A nanobody against a helix-turn-helix regulator

A protein surface that mixes aliphatic side chains with charged ones poses a double problem: a binder must cover the nonpolar groups without depriving the neighboring charges of water or a hydrogen-bonding partner. The target here, a helix-turn-helix transcriptional regulator from Sphingomonadales, presented such a surface. All structures and binding effects described below were computed, and only experiment could confirm them.

Target sequence: MPIKSASDAPASEHLIFARRLKEARKEIGLSQGRLSELAGLDRSYISNLERGSANPSLLKMSQLARIVGRSVSDLLRG

Starting nanobody sequence: QVQLQESGGGLVQPGGSLTLSCAASGYTFGIAGMGWFRQAPGKENEGVAAILIAVGYTTYADSVKGRFTISRDNAKDTVYLRMNSLKPEDTAIYYCASKVYDSAARRYLDYWGQGTQVTVSS

Residues are numbered sequentially along each chain, not by an antibody scheme. In the starting model, the binder's CDR2 laid L52, V55 and Y57 against target L30 and L38, with hydrogen bonds from Y57 to target R34 and from the A54 backbone to target R66. In CDR3, Y101 lay against target R70 and D74, while Y108 covered target A24, E27, I28 and R70. All substitutions were made in the binder, each time on the best design so far.

The first design, Y101W/S103D/Y108S, was computed to be unfavorable relative to the start. It had no reliable binding pose. Serine removed the broad ring of Y108, whose contacts had included a hydrogen bond to the target V68 backbone, and aspartate brought a negative charge near target D74. Either could have contributed, but the substitutions could not be judged separately.

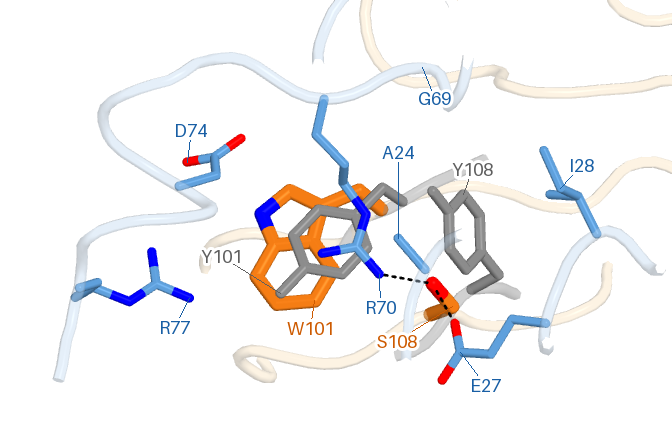
Y108S and Y101W near target A24, E27, I28, R70 and D74, with old side chains gray, new ones orange and target residues blue. In every panel, a dashed line is a polar contact in that particular model; the text counts only contacts that most of the models share.

Y57F/Y101M/S103A was predicted to be strongly deleterious. The model no longer placed the binder with confidence. Each substitution deleted a hydroxyl, and both tyrosines had formed hydrogen bonds to target arginines, Y57 to R34 and Y101 to R70, so lost polar pairing was a plausible cause.

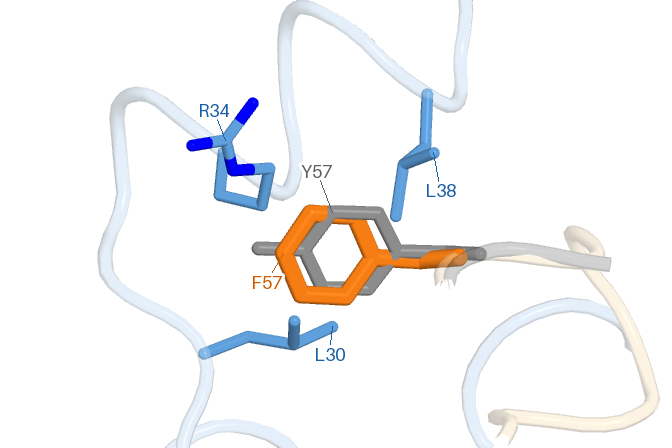
Y57F beside target L30, R34 and L38, with the variant laid onto the earlier pose.

Y101W alone was favored by the calculation and became the best design so far. Tryptophan kept the packing against target R70 and D74 but hydrogen-bonded to D74 instead of R70. An indole offers a broad face to an arginine and an NH donor to a carboxylate, which probably suited this pair. Binder K99 also gained a salt bridge to target E27. Tryptophan by itself therefore did not account for the first design's result.

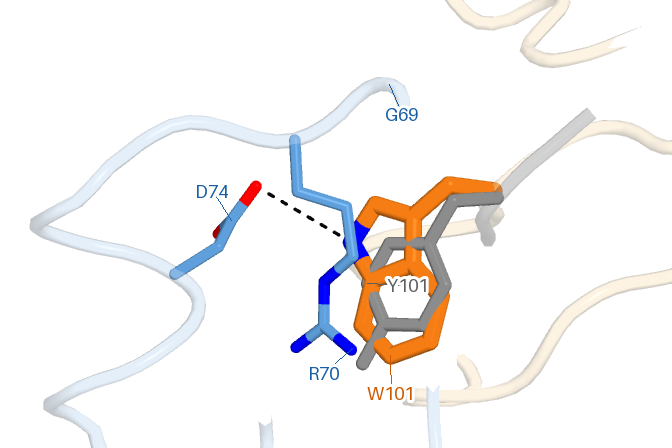
Y101W with target G69, R70 and D74.

On this new background, A32Y/L52I/A105L was predicted to be neutral and was not retained. In CDR1, A32 had only grazed the target, whereas Y32 packed against target I28, I67 and V68. Isoleucine loosened the contact of position 52 with target L30, and L105 found no steady partner. The new packing may have been offset by losses, which included the K99 salt bridge and the A54 hydrogen bond.

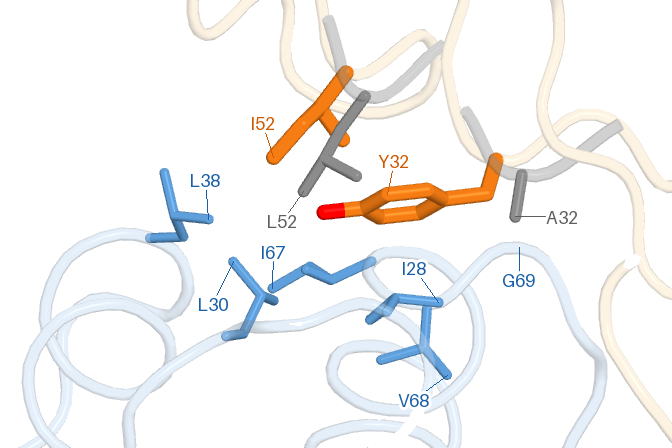
A32Y and L52I among target I28, L30, L38, I67 and V68.

The calculation strongly disfavored A32Y alone. The tyrosine that had just packed well now left the complex without a credible pose. Its bulk seemed to need an accompanying change, perhaps at position 52, which bordered the same nonpolar patch.

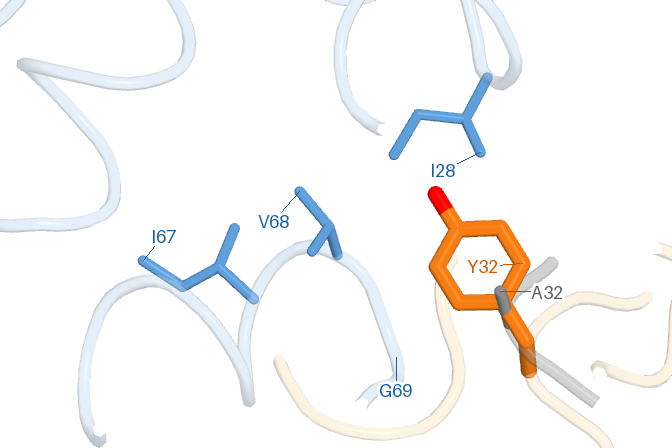
A32Y with target I28, I67, V68 and G69.

A32Y/L52I/Y108A was computed to make little difference, and Y101W remained the best design so far. A108 retained contact only with target E27, but Y32 now hydrogen-bonded to E27 and packed on target I28 and G69, while I52 met target I28 and L30. The new tyrosine may have compensated by occupying part of the surface that the old one had vacated.

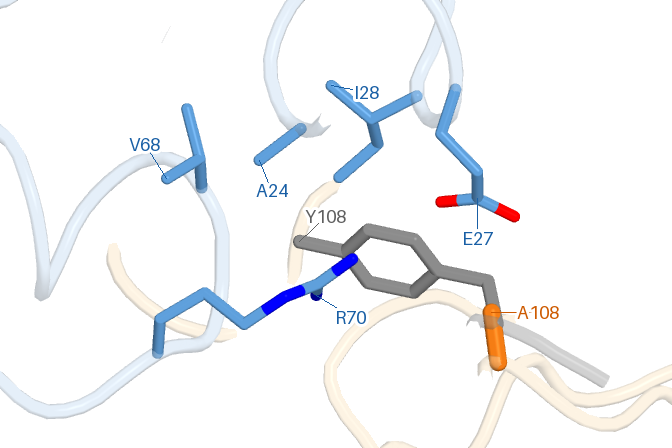
Y108A with target A24, E27, I28, V68 and R70.

For L52I/W101L/Y108F, the predicted effect was strongly deleterious. No dependable pose emerged. Leucine could not reproduce the indole's hydrogen bond to target D74, and phenylalanine lacked the hydroxyl suited to the target V68 backbone. Their separate costs, and that of I52, were unresolved.

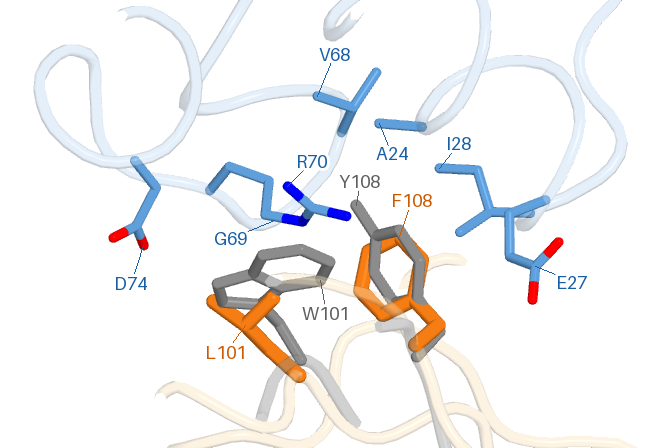
Y108F and W101L near target E27, I28, V68, R70 and D74.

A32R/G33P/Y108F was computed to be highly unfavorable. Besides removing the same hydroxyl, it put a long, charged side chain near target I28 and V68 and a rigid proline into CDR1. With the binder's placement uncertain, none of these could be singled out.

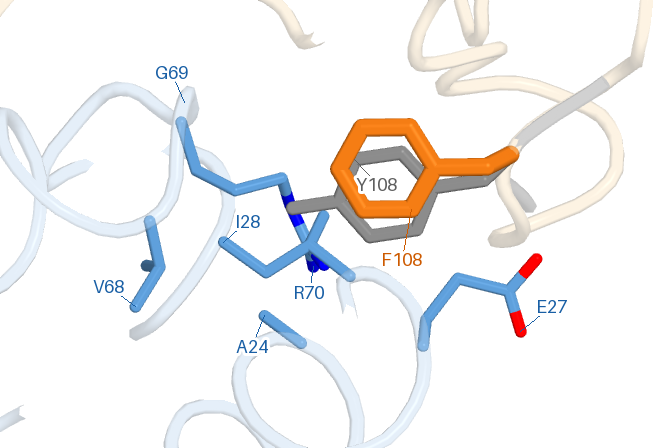
Y108F with target A24, E27, I28, V68 and R70.

A32F/A104S/L109I was strongly disfavored by the calculation. It too lacked a trustworthy pose. Binder positions 104 and 109 had made no steady target contact, so suspicion fell on the ring at 32, introduced with L52 still present as in A32Y alone. Indirect effects on CDR3 remained possible.

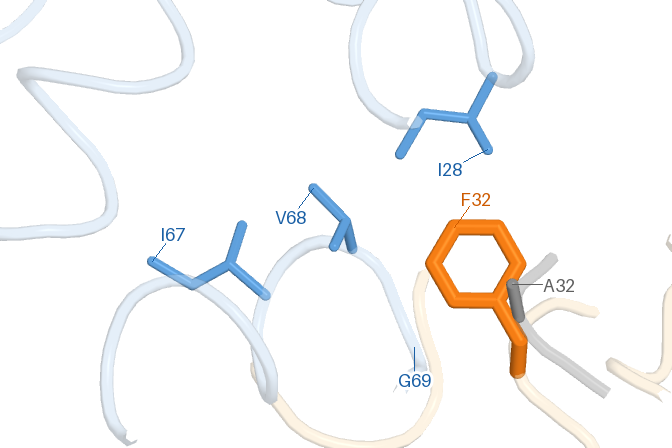
A32F with target I28, I67, V68 and G69.

A32Y/L52I/R106K was predicted to be beneficial and replaced Y101W as the best design so far. Y32 again packed on target I28, I67 and V68, with I52 lightly touching the adjacent patch. Binder V55 gained packing on target I67, and Y108 a backbone hydrogen bond to target E27, although the K99 salt bridge was among the contacts lost. R106 had hydrogen-bonded to the target R77 backbone but lay close to the positive charges of target R20 and R77, whereas K106 made no steady contact. Relief of that repulsion might explain the advantage over A32Y/L52I/A105L, though R106K was not tested alone.

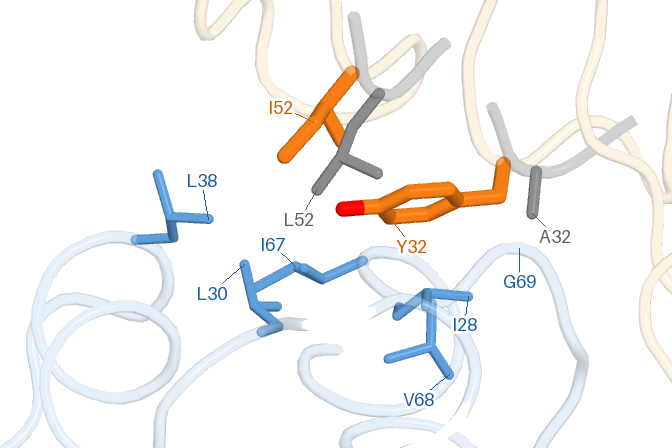
A32Y and L52I with target I28, L30, L38, I67 and V68.

The single substitution I52M was computed to be very unfavorable. Isoleucine had only brushed target L30, L38 and I67, yet methionine left no convincing pose. Together with the result for Y32 beside L52, this suggested that a compact, beta-branched side chain was needed here once position 32 was large.

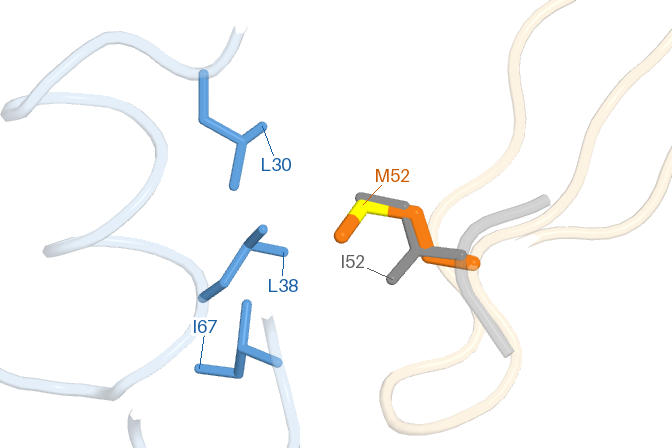
I52M with target L30, L38 and I67.

The calculation favored G30N/G33K/K106G, which became the best design so far. Binder N30 only skimmed target G69 and R70, neither K33 nor G106 engaged the target steadily, and binder F29 lost its packing on target R70. These contacts did not explain the gain. Altered loop conformations or removal of the positive charge at 106 were possible reasons.

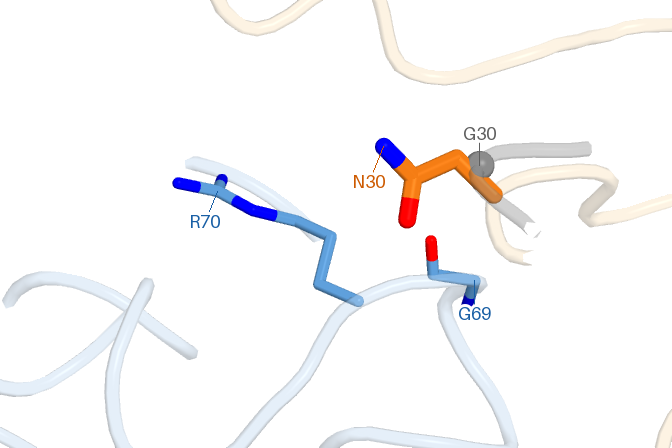
G30N with target G69 and R70.

Y108H was predicted to be strongly deleterious. The tyrosine had packed on target A24, E27 and I28 and hydrogen-bonded to E27 and the V68 backbone; with histidine, the pose became indeterminate. A shorter, more polar ring probably fitted this surface poorly. Alanine had been tolerated earlier, but on a different background and with Y32 shifted toward target E27.

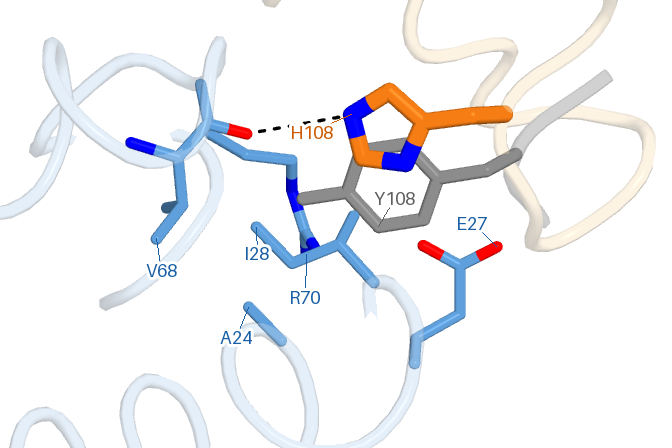
Y108H with target A24, E27, I28, V68 and R70.

F29L/Y32N/Y57F was heavily disfavored by the calculation. No reliable pose remained. The substitutions removed the ring that F29 had packed on target R66 and S71, the ring of Y32 on the aliphatic patch, and the Y57 hydroxyl facing target R34. Any of these losses could have mattered.

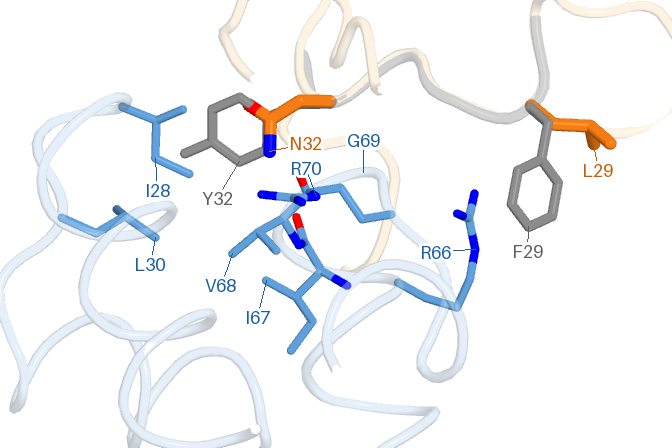
Y32N and F29L near target I28, R66, I67 and V68, with the variant laid onto the earlier pose.

The effect of W101E was computed to be strongly unfavorable. The binder could not be positioned with any certainty. Although glutamate might in principle pair with target R70, it gave up the aromatic face and replaced a donor to target D74 with a like charge, both plausible penalties.

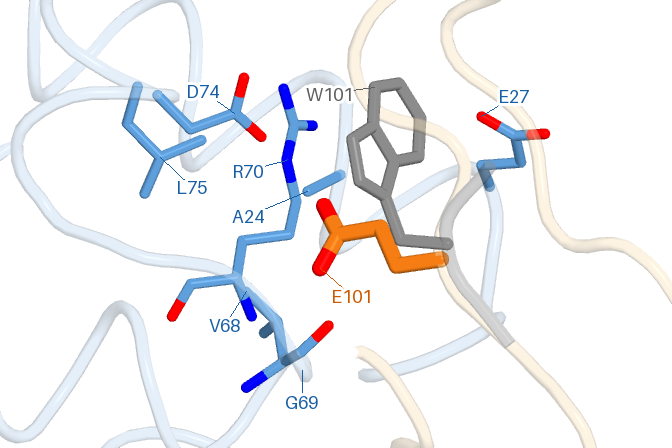
W101E near target R70 and D74, with the variant laid onto the earlier pose.

F29N/Y57L/Y108R was predicted to be severely deleterious. Aromatic contacts were removed from every CDR at once, at target R66, at R34 and L38, and at A24, E27 and I28. Any attraction between the new arginine and target E27 was apparently insufficient, and the model gave no dependable pose.

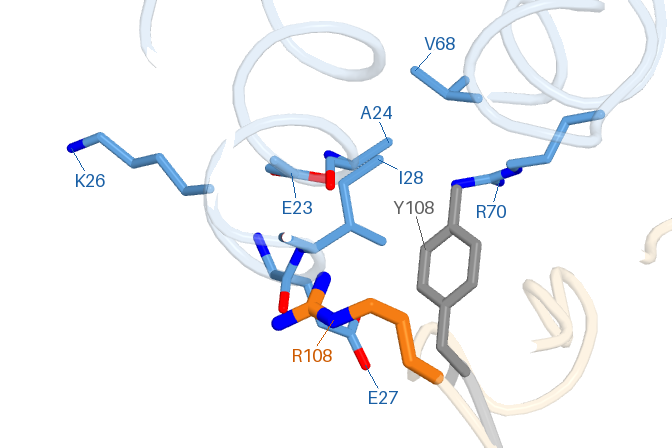
Y108R near target A24, E27, I28 and V68, with the variant laid onto the earlier pose.

Y32V was computed to be unfavorable. Valine still packed on target I28 and V68 but exchanged I67 for G69. Binder I52 and Y57 gained contact with target L30, and K33 with the target I28 backbone, while F29 lost its hold on target R66 and S71. The smaller side chain apparently let the binder shift at the expense of that contact.

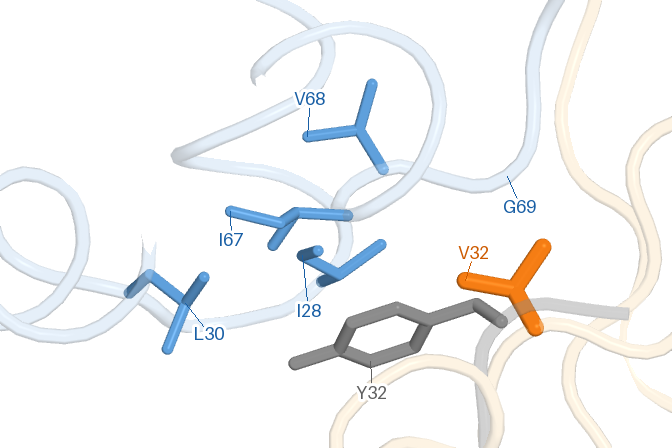
Y32V with target I28, L30, I67, V68 and G69.

The best design overall carried G30N/A32Y/G33K/L52I/Y101W/R106G. It was predicted to be far more favorable than the start, with a confidently modelled interface.

Final nanobody sequence: QVQLQESGGGLVQPGGSLTLSCAASGYTFNIYKMGWFRQAPGKENEGVAAIIIAVGYTTYADSVKGRFTISRDNAKDTVYLRMNSLKPEDTAIYYCASKVWDSAAGRYLDYWGQGTQVTVSS

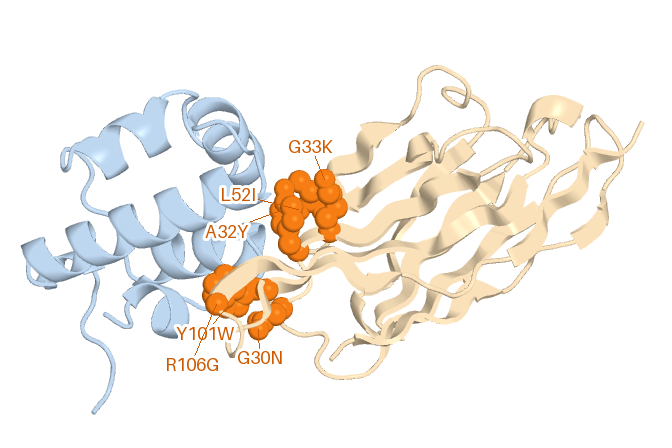
The final complex, with the target pale blue, the binder pale orange and side chains that differ from the start as orange spheres.

For this target, the predictions favored aromatic side chains that combined packing with hydrogen bonding: tryptophan at binder position 101 against target R70 and D74, and tyrosine at 108 across target A24, E27 and I28. They favored tyrosine at 32 on target I28, I67 and V68, provided that isoleucine occupied 52. F29 at target R66 and Y57 at target R34 and L38 completed the aromatic framework, with A54 and V55 adding small nonpolar contacts, although none of these was varied alone. The calculations argued against an acid at 101, histidine at 108, methionine at 52, and a ring at 32 alongside L52. More tentatively, they favored keeping positive charge at 106 away from the target's arginines.